Interviewer: The target is Cupin, from Actinomycetes.

Target sequence: MKYVQSGGTTAAGPSDWFTGAVYIDGVQSPGEDSTLSCAHVRFTPGARTFWHTHPQGQTLYVTDGIGWVGTRTSTTQEIRPGDVVFIEPGEEHWHGATPERFMSHVALNEADDEGRVVTWLDPVTDDEYSA

Starting nanobody, numbered sequentially along the chain: QVQLVESGGGLVQTGDSLRLSCAASGRTGAIQVLGWFRQAPGKERELVAAILANGTTTYYADFAKGRFTISRDNAKNMLYLRMSSLKPEDTAVYYCAANSFFLIDGGGFEADYWGQGTQVTVSS

The two are predicted to dock like this:
């Protein structure tokens, strides 16, 4: 059993992978004993990820606020606290807050055999964000 | 499952330049952030500089800004720290470090992997 007390350091999401201000608390890193990757991610109004993929998929569990999620083949989907989003392996997607509200979620991913959890693509444009 | 090996430390004079290298091997696909830390005698380990593994975003401690440059070569799995205008207070063991999560704010992160360290000694 390993116990990690709350109140650890919050990271700012880098501008290479996020539009707007995003803040990230690591929950679990993949390693020798588990492939699980887990973070608690907080988006300010209008902030969102770039387009990206996960080789083993992604699960989002929304904890607060109102957010949006989009794929290349769907219109923007609203997400609210308690909602769960399942992203398929290799599926290009993005997620973030609405223009008016904060949004936070837990993100769960699995590392592949090479330790990869994510591949980052291009920014989500304002038009794509509002579509 | 990631191994980090530093090299390039040594004894230099005030005002000299020195380049540190760190070779990464193993499950390097898990690395999201690479960085250099240092620990002087009797002090706590502190961040020197960090860089995103898949980007160009860099972070520097205040004492490193303008004097140190972090860089990387993904094809060779190498991390570098070029130190210029070295001062006696830069004397420390320098550690290469890696994290499988995003950079923690303000030039710090909790590293998952550490090298053994390389000594840098700056004489007056």
């Amino acid at each position: 059993m390993k116990y990690v007390q709350s109140g650890g350091t919050t990271a700012a999401g880098p501008s290479d992978w996020f539009t707007g201000a995003v803040y990230i608390d690591g929950v679990q890193s993949p390693g020798e004993d588990s492939t699980l990757s887990c973070a608690h991610v907080r988006f300010t109004p209008g902030a969102r990820t770039f387009w990206h993929t996960h080789p083993q998929g992604q699960t989002l569990y929304v904890t607060d606020g109102i957010g949006w999620v989009g794929t290349r083949t769907s219109t923007t989907q609203e997400i609210r606290p308690g909602d769960v989003v399942f992203i398929e392996p290799g599926e290009e997607h993005w997620h973030g807050a609405t223009p008016e509200r904060f949004m936070s979620h837990v993100a769960l991913n699995e590392a592949d055999d090479e330790g990869r959890v994510v591949t980052w693509l291009d920014p989500v444009t304002d038009d794509e964000y509002s579509a | 499952q990631v191994q980090l090996v530093e090299s390039g430390g040594g004894l230099v004079q005030t005002g000299d330049s020195l380049r540190l290298s760190c070779a990464a091997s193993g499950r390097t696909g898990a690395i999201q952030v690479l960085g250099w830390f240092r620990q002087a005698p009797g002090k706590e380990r502190e961040l020197v500089a960090a860089i995103l593994a898949n980007g160009t975003t860099t972070y520097y401690a205040d004492f490193a800004k303008g004097r140190f440059t972090i860089s990387r070569d993904n094809a060779k799995n190498m991390l570098y720290l070029r130190m210029s205008s070295l001062k006696p207070e830069d004397t420390a063991v320098y550690y290469c470090a890696a994290n499988s999560f995003f950079l923690i704010d303000g030039g710090g992160f909790e590293a998952d992997y550490w090298g053994q360290g390389t000594q840098v000694t700056v004489s007056s």

Designer: Every structure and every effect on binding here is computed, not measured.

Interviewer: Does valine in place of the binder's Leu52 make the association less stable?

Designer: No, predicted stability is about the same. In CDR2, leucine rests against the target's Pro14, Asp16 and Trp17. The shorter valine loses Asp16, but the binder's Thr57 gains contacts with that target loop, perhaps compensating. The starting design remains the template.

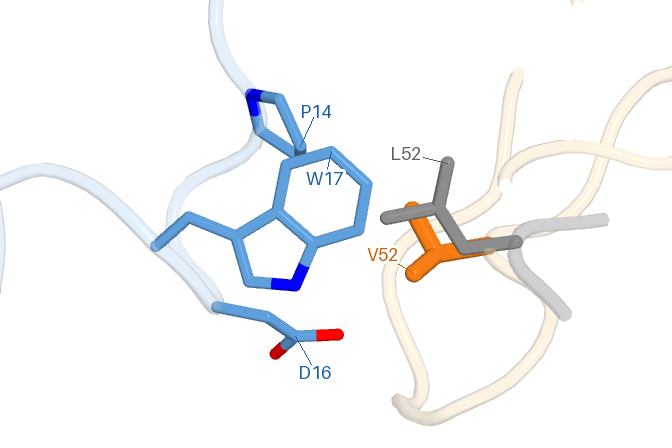
Valine (orange) in place of Leu52 (gray), with the target's Pro14, Asp16 and Trp17 (blue). Throughout, dashed lines are the polar contacts of just the one model drawn; a bond that most other predictions lack is treated as absent in the text.

Interviewer: What does leucine in place of Arg27 do to affinity?

Designer: It lowers predicted affinity. This CDR1 arginine hydrogen-bonds to the backbone of the target's Asp112. A leucine side chain cannot, which may be why the variant has no reliable placement.

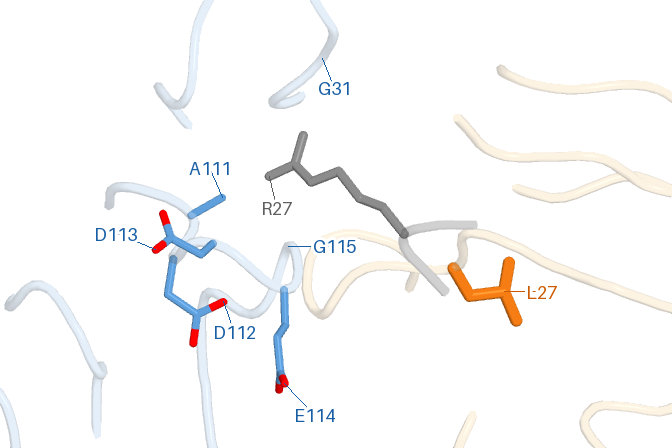
Leucine in place of Arg27, overlaid on the template's pose near the target's Asp112.

Interviewer: Is glycine in place of Asn99 an improvement?

Designer: No, it's a predicted setback, with an uncertain binding position. Asn99 only grazes the target's Ser29, so contacts explain little. Glycine may make CDR3 too flexible.

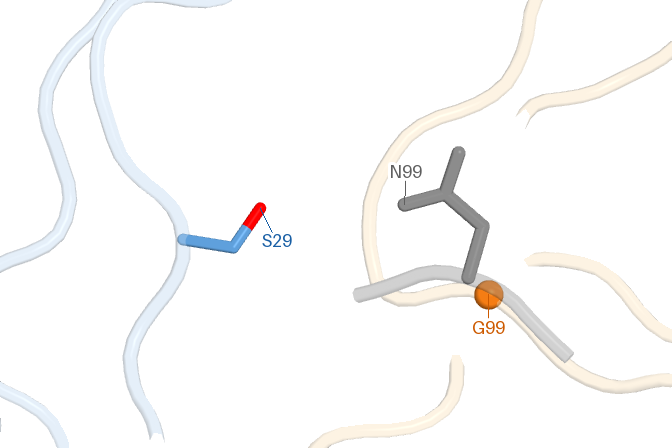
Glycine in place of Asn99, with the target's Ser29.

Interviewer: Tell me whether leucine in place of Gln32 leaves binding better or worse.

Designer: Worse, in the prediction, and no clear pose emerges. This CDR1 glutamine merely brushes the target's Trp17 and Val118, too little contact to account for the loss.

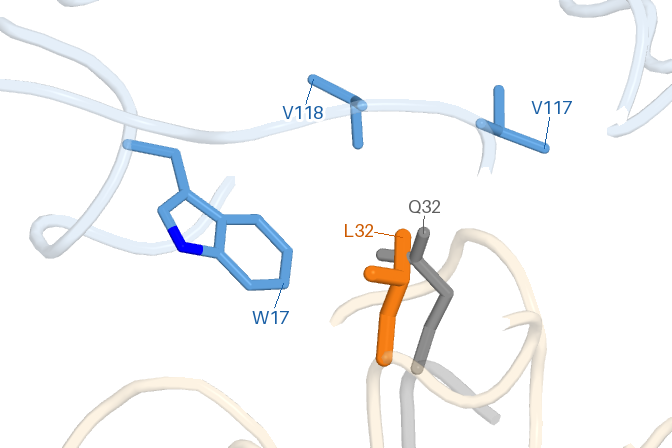
Leucine in place of Gln32, with the target's Trp17 and Val118.

Interviewer: The next step puts leucine in place of Gly29, proline in place of Ala30 and phenylalanine in place of Asn54. Is the association less stable?

Designer: Yes, it is predicted to be less stable, with an unsettled pose. Gly29 and Ala30 pair backbone to backbone with the target's Glu114 and Gly115, while Asn54 skims its Trp17. Proline lacks a backbone NH and could disturb that pairing, but no single replacement can be blamed.

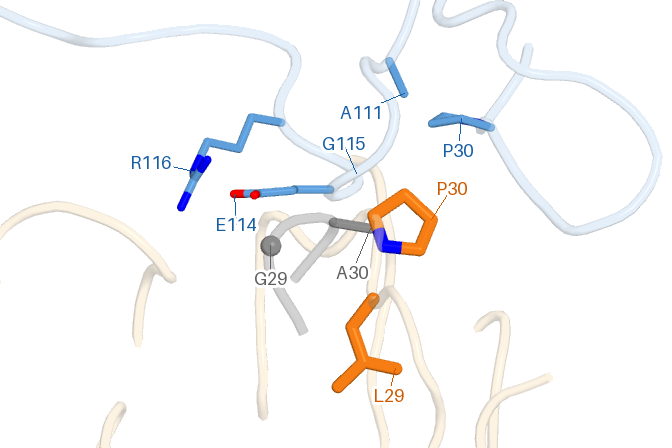
Proline in place of Ala30 and leucine in place of Gly29, with the target's Glu114 and Gly115.

Interviewer: What happens to affinity with arginine in place of Phe101, tyrosine in place of Leu103 and serine in place of Asp105?

Designer: Predicted affinity falls, and the docking is doubtful. Phe101 lies against the target's Gly26, Ser37, Cys38 and Ala39, while the other two CDR3 residues hardly reach its loop around Ala11. A charge may suit that largely nonpolar patch poorly, though the three effects are inseparable.

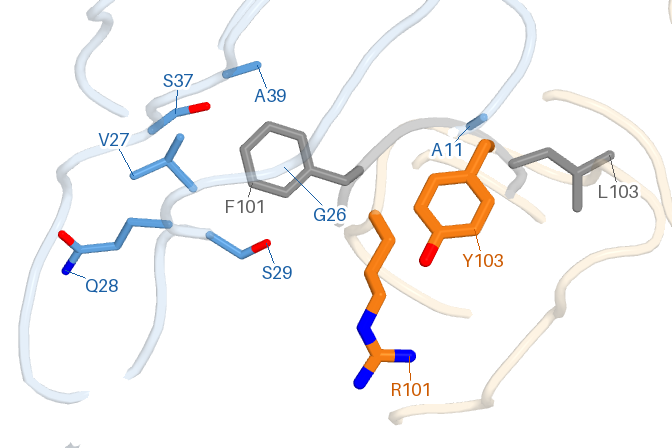
Arginine in place of Phe101 and tyrosine in place of Leu103, with the target's Ala11, Gly26, Ser37 and Ala39.

Interviewer: Does aspartate in place of Thr57 improve on the template?

Designer: No, modelled binding is poorer, without a dependable pose. Thr57 hydrogen-bonds to the target's Asp16. Aspartate removes the hydroxyl, probably the important loss, and brings like charges together.

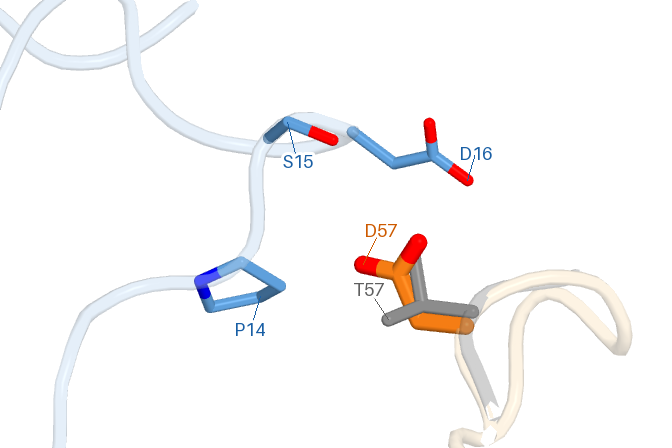
Aspartate in place of Thr57, with the target's Pro14, Ser15 and Asp16.

Interviewer: Is binding better or worse with tyrosine in place of Arg27, aspartate in place of Gly29 and leucine in place of Tyr113?

Designer: Worse, as computed, and the placement is unclear. Arg27 and Gly29 hydrogen-bond to the target's acidic loop at Asp112 and Glu114, whereas Tyr113 just grazes its Pro30. Removing a positive charge and adding a negative one there is a plausible cause, though nothing isolates it.

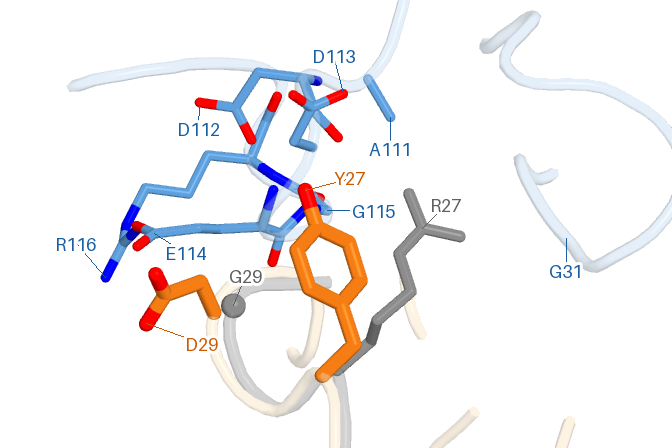
Tyrosine in place of Arg27 and aspartate in place of Gly29, overlaid on the template's pose beside the target's Asp112 and Glu114.

Interviewer: Does isoleucine in place of Ser100 destabilize the association?

Designer: Yes, the modelled association is less stable, and its geometry is uncertain. Ser100, in CDR3, hydrogen-bonds to the target's Ser29. Isoleucine is bulkier and has no hydroxyl, and either could matter.

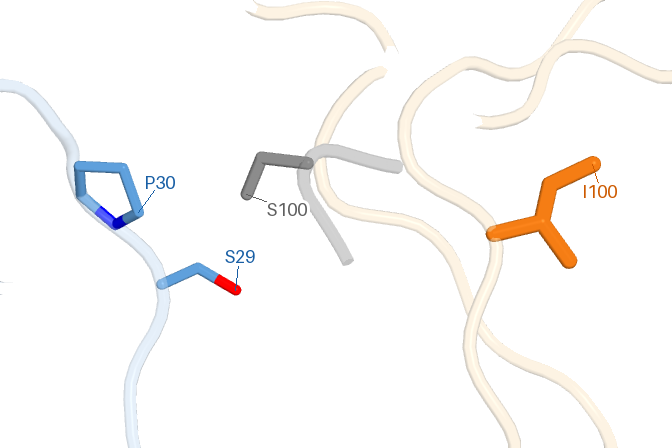
Isoleucine in place of Ser100, overlaid on the template's pose by the target's Ser29 and Pro30.

Interviewer: What does leucine in place of Ala30 do to affinity?

Designer: It raises predicted affinity. Leucine keeps alanine's packing and backbone bond with the target's Gly115 and also reaches its Pro30, probably burying more nonpolar surface. Elsewhere, the binder's Asn54 gains a backbone hydrogen bond to the target's Trp17, and Phe101 and Leu103 pick up its Asp25 and Thr9, respectively. This becomes the template.

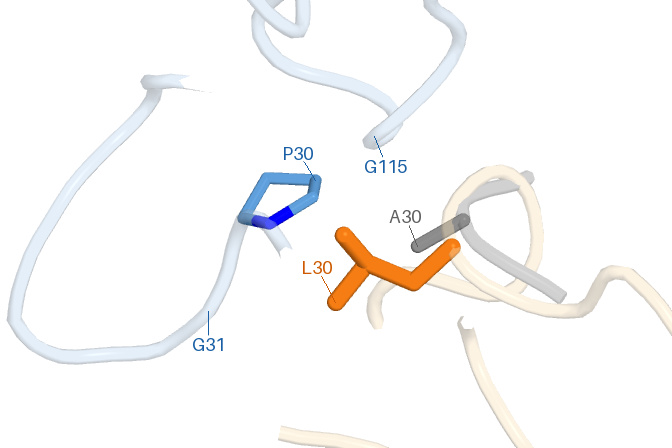
Leucine in place of Ala30, with the target's Pro30 and Gly115.

Interviewer: On this template, is valine in place of Leu52 an improvement?

Designer: No, here it's predicted to bind less well. Valine again loses the target's Asp16. The binder's Thr57 gains packing against the target's Pro14 but no new hydrogen bonds this time, so compensation may fall short. Leucine stays.

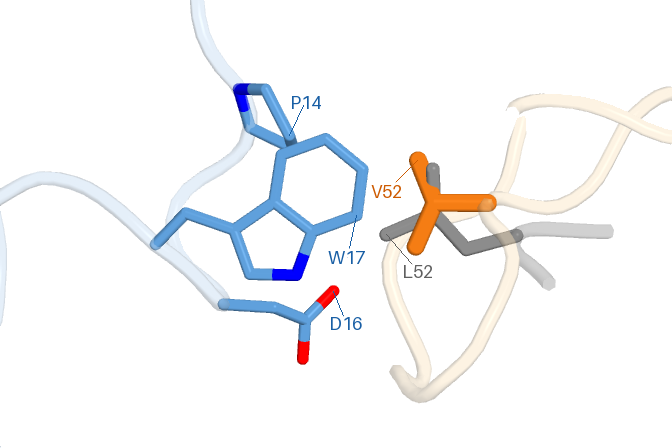
Valine in place of Leu52, with the target's Pro14, Asp16 and Trp17.

Interviewer: Tell me whether arginine in place of Thr57 makes binding better or worse.

Designer: Far worse, by prediction, with no trustworthy pose. Arginine might seem a natural partner for the target's Asp16, but both charges now fare badly here. That suggests threonine's compact shape and short-range hydrogen bond are what count.

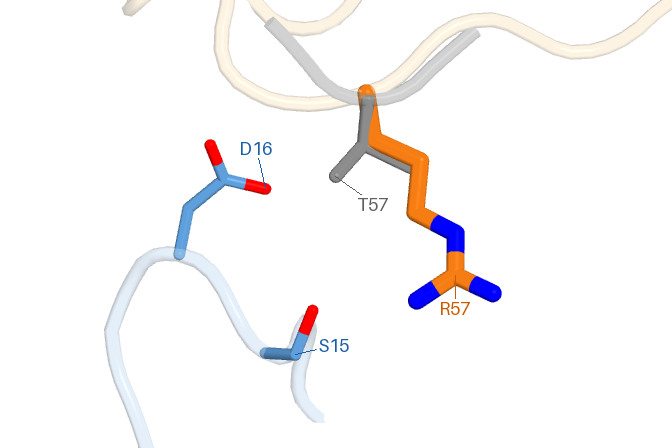
Arginine in place of Thr57, overlaid on the template's pose near the target's Ser15 and Asp16.

Interviewer: Does phenylalanine in place of Ser100 make the association less stable?

Designer: Yes, far less stable as modelled, and the binder has no convincing position. In this template serine only lightly touches the target's Ser29 and Pro30. As with isoleucine, there may be no room for a large nonpolar group.

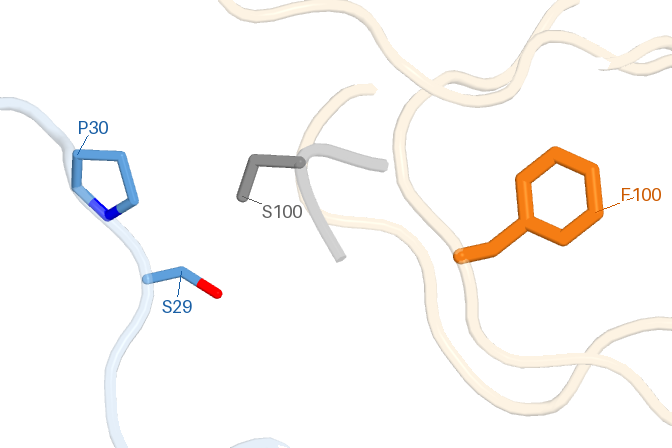
Phenylalanine in place of Ser100, overlaid on the template's pose by the target's Ser29 and Pro30.

Interviewer: How does methionine in place of Asn54 affect affinity?

Designer: Predicted affinity rises. Both residues make the same backbone hydrogen bond to the target's Trp17, so the contacts don't explain the gain. A flexible, nonpolar side chain may suit the aromatic surroundings. Met54 joins the template.

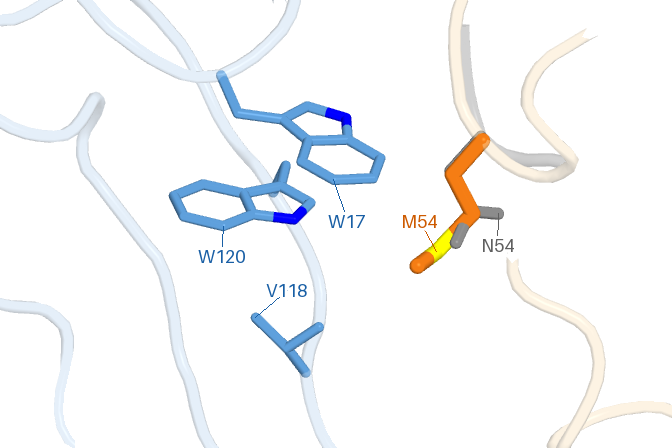
Methionine in place of Asn54, with the target's Trp17, Val118 and Trp120.

Interviewer: Is threonine in place of Ser100 an improvement?

Designer: No, it's predicted to be on par. Serine hydrogen-bonds to the target's Ser29 in this template, while threonine only brushes it. Small, polar character may therefore matter more than that particular bond. The template keeps serine.

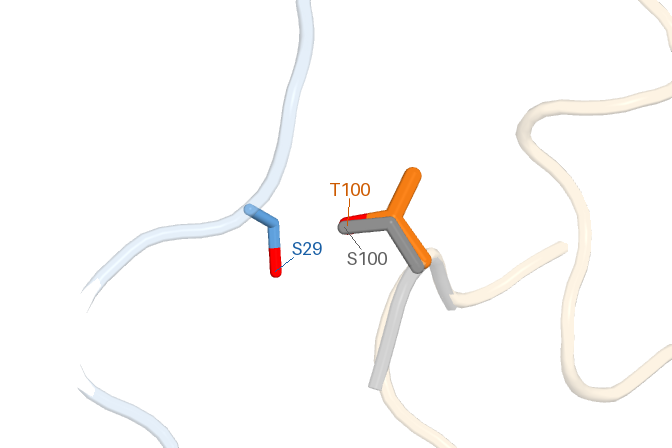
Threonine in place of Ser100, with the target's Ser29.

Interviewer: Is binding better or worse with aspartate in place of Asn99, tryptophan in place of Phe101 and aspartate in place of Glu110?

Designer: Better, according to the prediction. Phe101 sits against the target's Ala11, Ile24 and Gly26, and tryptophan trades Ala11 for Asp25. Its broader ring may cover that strand better. Positions 99 and 110 make no consistent target contact before or after, but could influence CDR3's shape, so the credit stays with the group. All three enter the template.

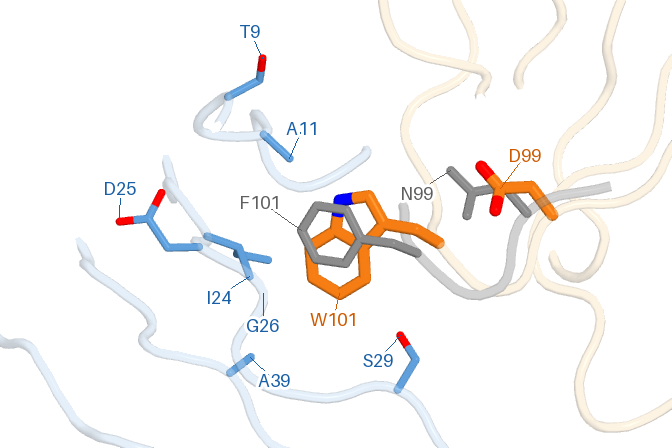
Tryptophan in place of Phe101 and aspartate in place of Asn99, with the target's Ile24, Asp25, Gly26 and Ser29.

Interviewer: Does leucine in place of Val33 make the association less stable?

Designer: No, the computed association becomes more stable. Neither side chain at this CDR1 position holds any lasting contact with the target, so the reason is unclear. Leucine might support the binding loops from within. It is carried forward.

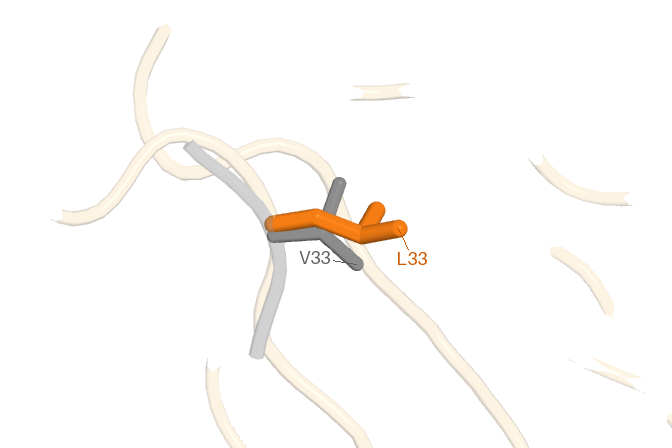
Leucine in place of Val33, with no target residue near enough to be drawn.

Interviewer: Which design comes out best overall?

Designer: That one, carrying Leu30, Leu33, Met54, Asp99, Trp101 and Asp110. It is predicted to bind far better than the start, and its interface is modelled with confidence.

Its sequence: QVQLVESGGGLVQTGDSLRLSCAASGRTGLIQLLGWFRQAPGKERELVAAILAMGTTTYYADFAKGRFTISRDNAKNMLYLRMSSLKPEDTAVYYCAADSWFLIDGGGFDADYWGQGTQVTVSS

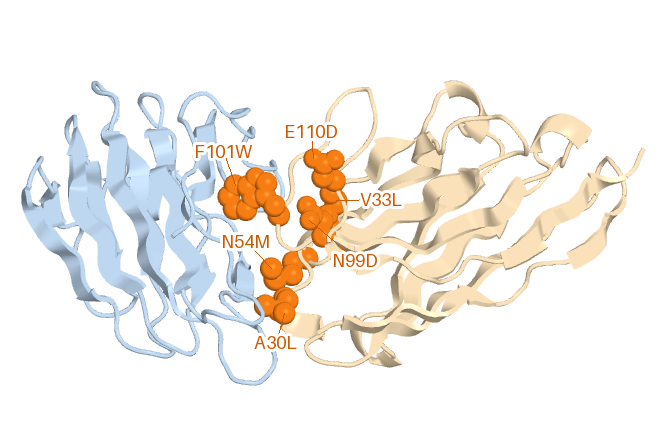
The final complex, with the target pale blue, the binder pale orange and side chains differing from the start as orange spheres.

Interviewer: What does this target want from a binder?

Designer: The predictions favor nonpolar packing framed by hydrogen bonds. In CDR1, Arg27 bonds to the backbone of the target's Asp112 and Asp113. Gly29 and Leu30 pair with its Glu114 and Gly115 backbone, and the leucine also covers its Pro30.

In CDR2, they favor aliphatic bulk at Leu52, against the target's Pro14, Asp16 and Trp17, and flexible, nonpolar Met54, which now lies on its Trp17 and Trp120. Thr56 and Thr57 hydrogen-bond to its Asp16.

In CDR3, they favor a small polar residue at 100, followed by hydrophobic ones. Trp101 covers the target's Ile24 and Gly26, Phe102 its Ala11, Pro14, Trp17 and Ile24, and Leu103 its Thr9 and Ala11.

They disfavor losing Arg27, shortening Leu52, either charge at 57 and bulky nonpolar groups at 100. Binder positions with little contact matter too: leucine is favored at 33, but leucine at 32 and glycine at 99 are not.